The binder covers a surface of a putative signal transducing protein from Alphaproteobacteria that takes in the N-terminal strand, the loop and helix that follow it, a loop from the middle of the chain and the acidic C-terminal tail. All structures and binding effects described here are computed, not measured.

The target sequence is MKEVLRTNDPVRLSYAQSLLNDAGIEGVVLDEGMSTLYGGGLPFIKRRLMVVDEDEAEALRLLAEALPEEE

The starting binder, an antibody Fv, is VH: DVQLQESGPGLVKPSQSLSLTCSVTGYSITGGSYWSWIRQFPGNKLEWMGYIKYDGSTEFNPSLKSRFSITRDTSKNQFFLKLNSVTTEDTATYYCTRLSFRFDIMKFWGQGTSVTVSS VL: DIQLTQTTSSLSASLGDRVTISCRASQDIGDELNWYQQKPDGTVKLLIYYASNLQSGVPSRFTASGSGRDYSLAISNLEQEDIATYFCQQDFTLPRTFGGGTKLEIK

The predicted pose of the binder on its target:
């Protein structure tokens, strides 16, 4: 599995998932592992959008085209 | 290409307000990114001041309390810093940045603008 | 607030050397540590994001590693253009915070 997006913004996550789904790519959402990291203030809870290795290149292309970001 | 450029006065008197502009070209400030202000004090210490999101909502460094705000003008593709009641401790180089969409990291930086607070 | 400590504030090395810059967090921050290069003219570039990922366009002689509290940036085959100050920065909690910087000079 390859990470293609990591964000605490639910609007971004939902939009990215919709883009992948419309292209027939399955995106799996993993939560950031909080249980290993406690000691201070409340951390950001980030979501990680994952795809299978074979889909990484197409997923990145779709995200770059629809959500313009210099990579 | 995305470009950010800071502008504003280089000198501000104590107790007045500091106002800076970040002019953005190559990407709409409503286009899904977050936009931040960073400052660097004499002696190189960097401080994250806060950001404004694509929807206009904001998050600020608590250390700035109620003195600090970020606003925007979407028709000009600009966002602004306002810092009230400045002292000489607010003397710094101010940078504006764009956070990357996929990872929310400060990827694109302006050139920085120097501000001195002095009588 | 999370404090990031770069214990070496200034570092002197020769062209072609390998140097390592350290950053220690005041608590476990997972992998949420970024590295920035600030050139003498004040321009800032992202080098590394989330502990070990090389930003597009950054030379492969830059590498980084770490997890938990301890992180490092390594620069191999030093070049003149690498004269800069290097900052670590964490995204684990608000406020986002930076290390104090490590200034690299060529002797």
């Amino acid at each position: 599995m390859k990470e293609v997006l990591r964000t605490n913004d639910p609007v971004r996550l939902s939009y990215a998932q919709s883009l992948l789904n419309d292209a027939g790519i399955e995106g799996v959402v993993l939560d950031e592992g909080m249980s290993t990291l406690y000691g201070g203030g409340l951390p950001f809870i980030k979501r990680r959008l994952m795809v299978v290795d074979e889909d990484e290149a197409e997923a990145l292309r779709l995200l770059a085209e629809a959500l313009p970001e210099e990579e | 290409d995305v470009q950010l450029q800071e502008s504003g006065p280089g000198l501000v008197k104590p107790s007045q307000s500091l106002s800076l502009t970040c002019s953005v070209t190559g990407y709409s400030i409503t286009g899904g990114s977050y936009w931040s202000w960073i400052r660097q004090f004499p002696g190189n210490k960097l401080e994250w001041m806060g950001y404004i999101k694509y929807d206009g909502s904001t998050e600020f460094n608590p250390s700035l309390k109620s003195r600090f705000s970020i606003t925007r003008d979407t028709s000009k593709n600009q966002f602004f810093l306002k810092l009230n009641s400045v002292t000489t401790e607010d003397t710094a180089t101010y940078y504006c940045t764009r956070l990357s969409f996929r990872f929310d990291i400060m990827k694109f930086w302006g050139q920085g603008t120097s501000v001195t607070v002095s009588s | 607030d999370i404090q990031l400590t770069q214990t070496t504030s200034s570092l002197s090395a020769s062209l072609g050397d390998r140097v390592t810059i350290s950053c220690r967090a005041s608590q476990d921050i997972g992998d949420e540590l970024n590295w920035y290069q600030q050139k003498p003219d004040g321009t800032v570039k992202l080098l590394i994001y989330y502990a070990s990922n090389l930003q597009s366009g950054v030379p492969s002689r830059f590498t980084a590693s770490g997890s938990g509290r301890d992180y490092s940036l390594a620069i191999s085959n030093l070049e003149q253009e690498d004269i800069a100050t290097y900052f670590c920065q964490q995204d684990f909690t608000l406020p986002r915070t930076f290390g104090g910087g490590t200034k690299l000079e060529i002797k």

Numbering is sequential along each chain. Binder residues carry HC (heavy chain) or LC (light chain), and unprefixed residues belong to the target. Each design is made from, and compared with, the best one so far, called the baseline.

Binding-wise, the HC F101->G variant is predicted to be severely impaired. In the baseline, this CDR-H3 phenylalanine rests against L5, R12 and L67, while its backbone hydrogen-bonds to R12 and E69. With glycine, no reliable complex emerges, perhaps because removing the side chain both leaves a gap and loosens the loop.

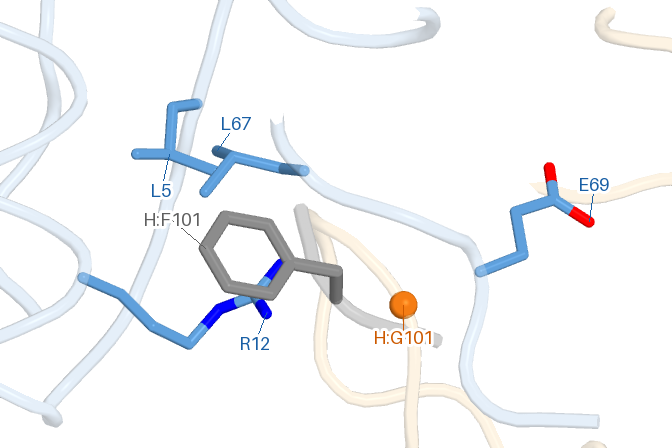
HC F101->G is shown with L5, R12, L67 and E69, with the old side chain gray, the new one orange and target residues blue. Dashes in these pictures mark polar contacts in a single prediction; a bond that most other predictions lack is treated as absent in the text.

With LC Y50->F included, the binder is expected to outbind the baseline. Either ring in CDR-L2 lies against R6, so the gain may be indirect: LC E32 acquires a salt bridge to R6 and HC F103 reaches V4, although HC D104 loses its hydrogen bond to T7. This design becomes the baseline.

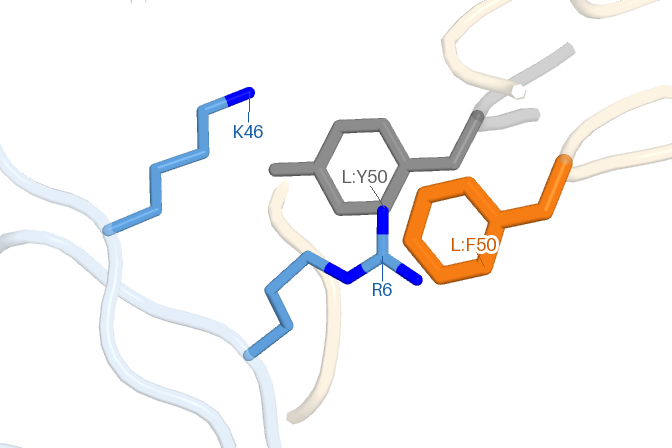
LC Y50->F is shown beside R6 and K46.

If LC F92->Y is made, predicted binding stays put. The CDR-L3 phenylalanine only grazes S35, whereas tyrosine meets P43 and forms a main-chain hydrogen bond with F44. The added contacts bring no evident benefit, and the replacement is not kept.

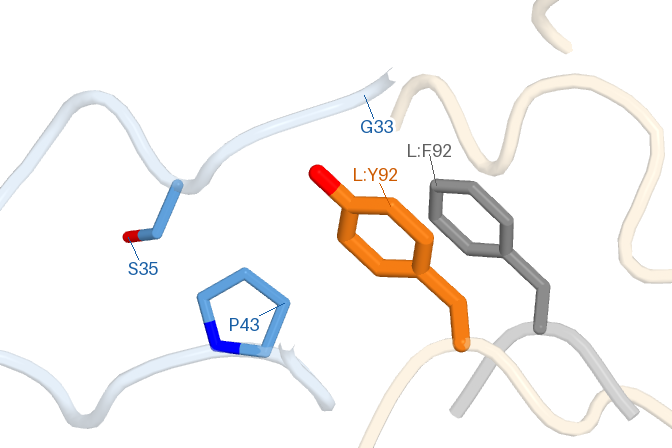
LC F92->Y appears with G33, S35 and P43.

LC E32->N is predicted to be a setback. The CDR-L1 glutamate forms salt bridges with both R6 and K46, while asparagine offers only a hydrogen bond to R6. New contacts elsewhere, including a salt bridge from LC D91 to K46, apparently cannot make up for the charge lost between these two basic residues.

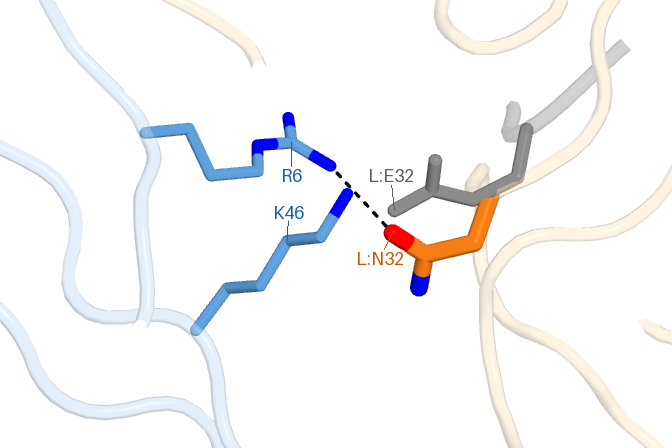
LC E32->N is drawn with R6 and K46.

Against the target, the HC G32->N/LC P95->T variant is modelled to perform on par with the baseline. The CDR-H1 asparagine keeps the backbone hydrogen bond to R12, adds one from its side chain and touches L67, but HC Y54 stops packing against D9. Neither residue at LC 95 makes a lasting contact. The baseline stands.

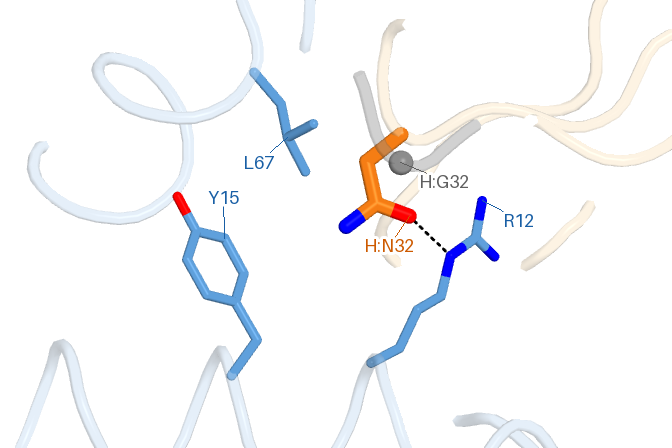
HC G32->N is shown near R12, Y15 and L67.

Computed binding of the HC D104->S/LC T93->A variant is greatly impaired. In CDR-H3, a salt bridge to R12 gives way to a hydrogen bond, while the CDR-L3 position goes from no steady contact to brushing F44. The lost charge is a plausible cause, though this design does not separate the two replacements.

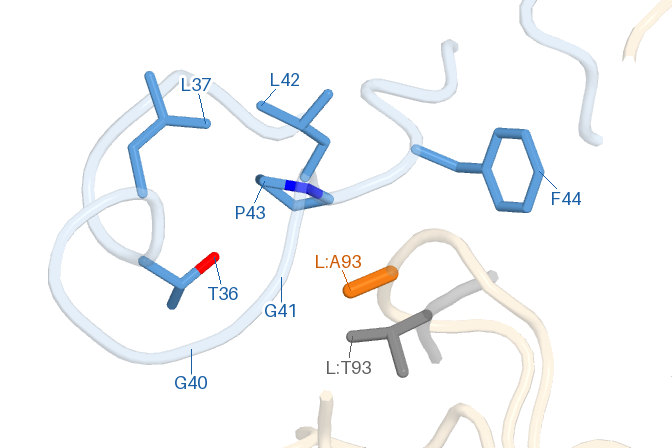
LC T93->A appears with T36, L37 and the stretch from G40 to F44.

Provided it carries HC K107->E, the binder is predicted to outbind the baseline. The CDR-H3 lysine only skims E69, the glutamate has no stable partner, and the binder shifts on the target. These contacts do not explain the gain. The replacement is carried forward alongside LC Y50->F.

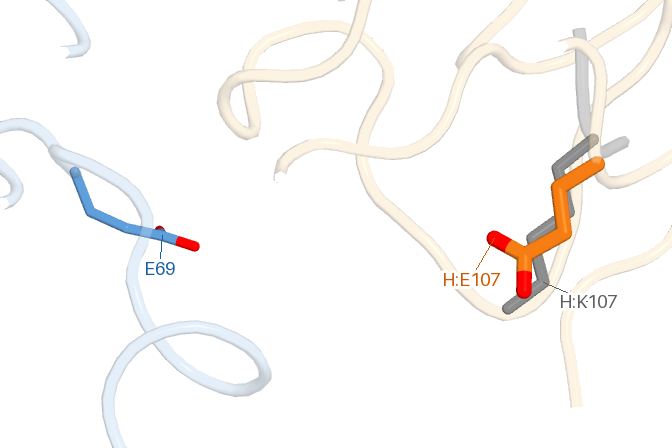
HC K107->E is shown with E69.

If HC G31->F/LC F92->M is introduced, modelled binding holds steady. The CDR-H1 position trades glancing contact with A66 and L67 for an equally faint one with P68, and methionine, like the ring it replaces, only brushes the loop around F44. Both sites appear peripheral, and neither replacement is kept.

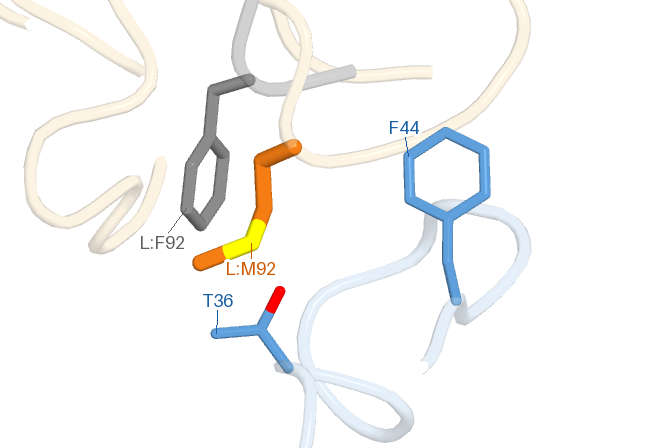
LC F92->M is drawn with T36 and F44.

HC R102->M is likely a setback for predicted binding. The CDR-H3 arginine lies along L5, L60 and L63 and hydrogen-bonds to the V4 backbone. Methionine preserves the main-chain pairing with R6 and contacts L63 and A64, but cannot donate the bond to V4. The site seems to suit a long side chain with a polar tip.

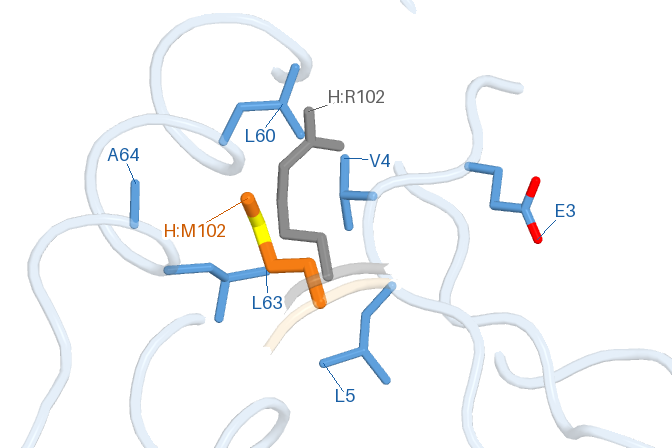
HC R102->M is shown among E3, V4, L5, L60, L63 and A64.

Against the target, LC F92->Y, now made in the newer baseline, is again computed to perform on par. Phenylalanine makes slight contact with F44 and tyrosine makes none that persists, consistent with a position that contributes little. The baseline is retained.

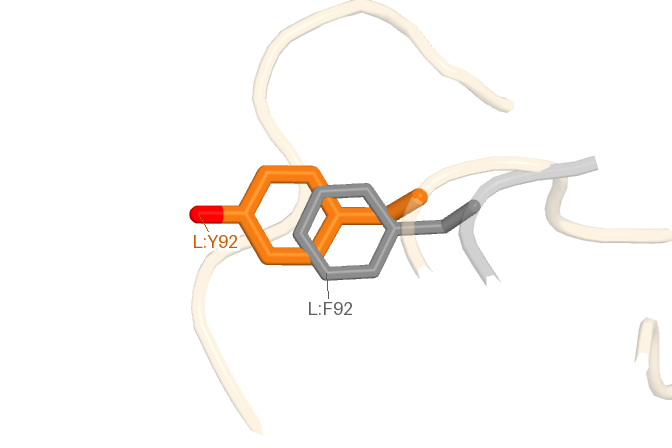
LC F92->Y is shown with no target residue close enough to draw.

Binding-wise, the HC G31->N/LC L94->Y variant is predicted to be essentially unchanged. Although the binder shifts, the asparagine only grazes L67 and P68, and the CDR-L3 tyrosine leans on F44 as leucine does. The pair is not carried forward.

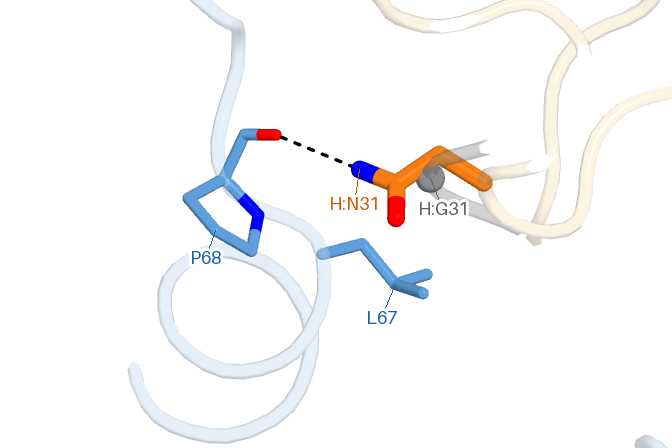
HC G31->N appears beside L67 and P68.

With HC D104->L in place, the binder is expected to fall far short of the baseline. Aspartate pairs with R12, whereas the leucine design cannot be placed on the target with confidence. Together with the earlier serine design, this suggests that R12 needs a negatively charged partner here.

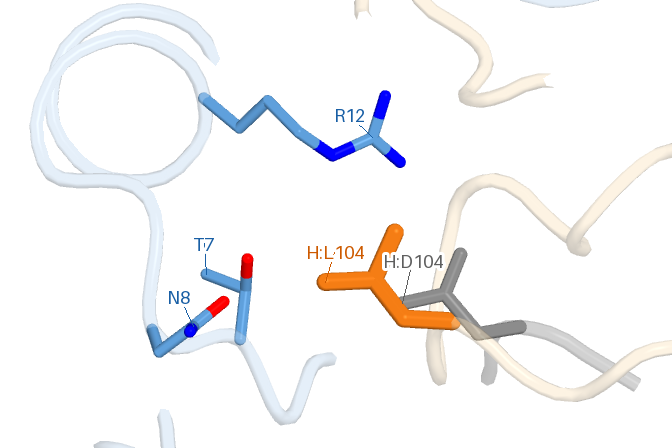
HC D104->L is drawn with T7, N8 and R12.

If HC F101->Q/HC F108->H is made, predicted binding goes up. Glutamine gives up the ring's contact with L5 but stays against R12, reaches L67 and hydrogen-bonds to the P68 backbone, while its own backbone bonds to R12 and E69. HC 108 has no steady contact before or after. The binder shifts, bringing HC Y27 onto P68, E69 and E70 at the cost of some packing elsewhere. A closer hold on the tail may explain the gain, but neither replacement can be credited alone. Both enter the baseline.

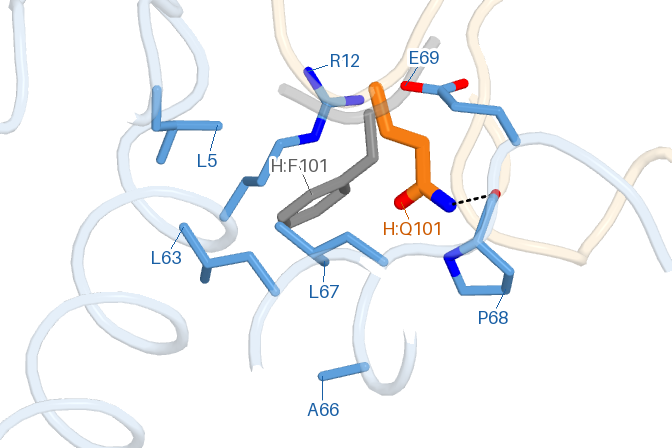
HC F101->Q is shown with L5, R12, L63 and the stretch from A66 to E69.

LC L94->V is predicted to be a wash. The shorter valine loses leucine's contact with F44 at no apparent cost, which suggests that this contact is dispensable. Leucine stays in the baseline.

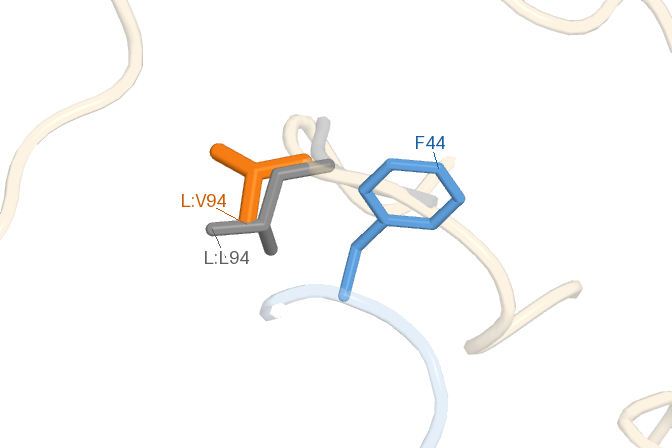
LC L94->V appears with F44.

Against the target, the HC R102->I variant is modelled to perform far worse than the baseline. Isoleucine keeps the L5 contact and the main-chain bond to R6, and adds L63 and A64, but loses the hydrogen bonds to V4 and E69. The binder also moves, and HC Y27 loses much of its hold on the tail. As with methionine, hydrophobic packing seems a poor substitute for arginine's polar reach.

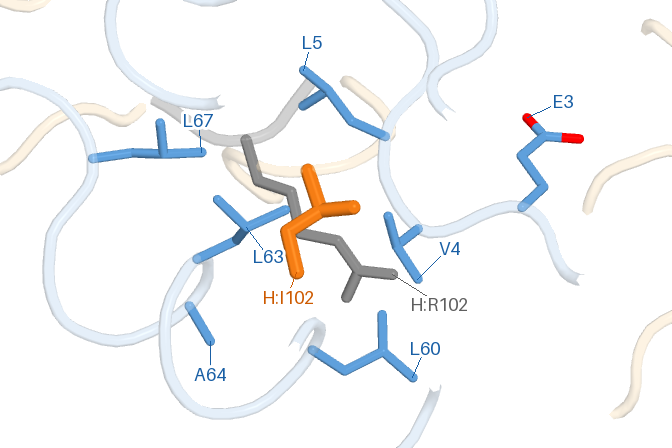
HC R102->I is drawn among E3, V4, L5, L60, L63, A64 and L67.

Predicted binding of the HC Y27->R variant is sharply impaired. The CDR-H1 tyrosine lies along the tail from P68 to E71, and arginine retains only the hydrogen bond to the P68 backbone. Although the tail is acidic, a broad ring appears to serve better here than a positive charge.

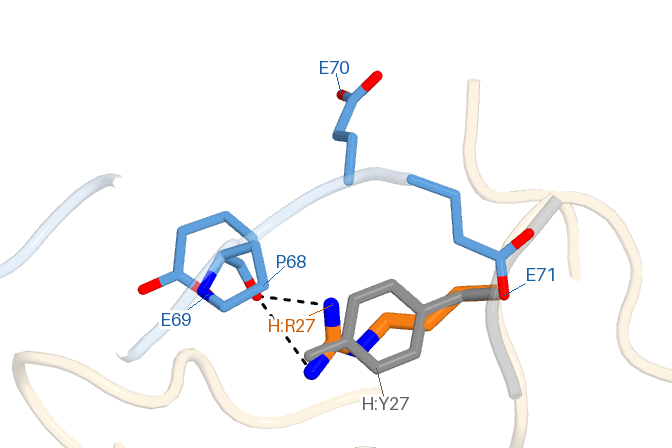
HC Y27->R is shown beside P68, E69, E70 and E71.

As long as HC Y54->R is included, the binder is expected to underperform the baseline by a wide margin. The CDR-H2 tyrosine both packs against D9 and hydrogen-bonds to it. Arginine could in principle pair with that aspartate, yet no dependable complex results, so the ring's fit may matter more than charge.

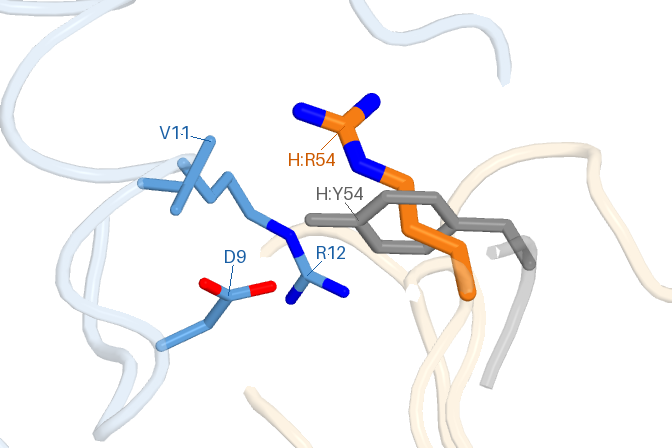
HC Y54->R appears with D9, V11 and R12.

If LC F50->D is made, computed binding goes down. Aspartate keeps the contact with R6 and forms salt bridges to R6 and K46, but sits close to the like-charged E3. HC F103 also leaves R6, and HC R102 loses its bond to V4 as it turns toward L63, A64 and L67. Repulsion and this rearrangement may outweigh the new ion pairs.

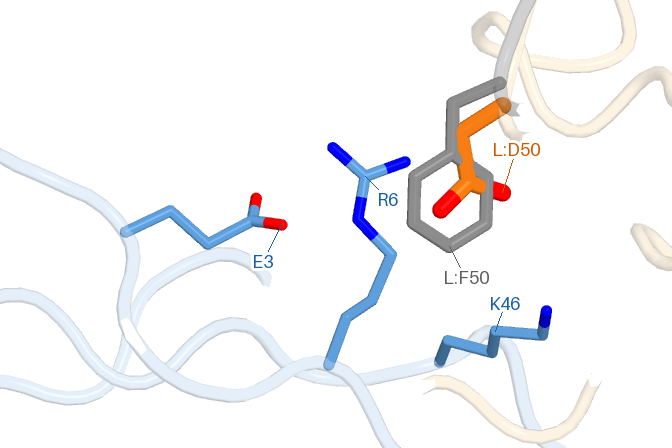
LC F50->D is drawn with E3, R6 and K46.

The best design overall carries LC Y50->F, HC K107->E and HC F101->Q/HC F108->H. It has a confidently modelled interface and is predicted to bind far better than the starting binder.

Its sequence is VH: DVQLQESGPGLVKPSQSLSLTCSVTGYSITGGSYWSWIRQFPGNKLEWMGYIKYDGSTEFNPSLKSRFSITRDTSKNQFFLKLNSVTTEDTATYYCTRLSQRFDIMEHWGQGTSVTVSS VL: DIQLTQTTSSLSASLGDRVTISCRASQDIGDELNWYQQKPDGTVKLLIYFASNLQSGVPSRFTASGSGRDYSLAISNLEQEDIATYFCQQDFTLPRTFGGGTKLEIK

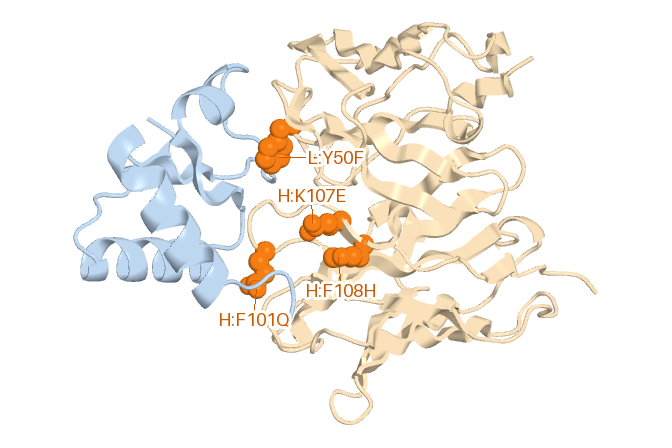
The final complex is shown with the target pale blue, the binder pale orange and the side chains that differ from the start as orange spheres.

The predictions favor an interface centered on CDR-H3, with arginine at HC 102 bonding to the target's first strand, aspartate at HC 104 facing R12, and a substantial side chain at HC 101, where glutamine does best in the company of histidine at HC 108. On either side, they favor tyrosines at HC 27 against the tail and HC 54 against D9. The basic patch of R6 and K46 is best met by glutamate at LC 32 and phenylalanine at LC 50. Glutamate is preferred to lysine at HC 107 for reasons the contacts leave open, while HC 31, HC 32, LC 92, LC 94 and LC 95 tolerate the replacements tried without benefit. The models argue against glycine at HC 101, against hydrophobic residues at HC 102 or HC 104, and against exchanging a well-seated aromatic ring for a charged side chain simply because an opposite charge lies nearby.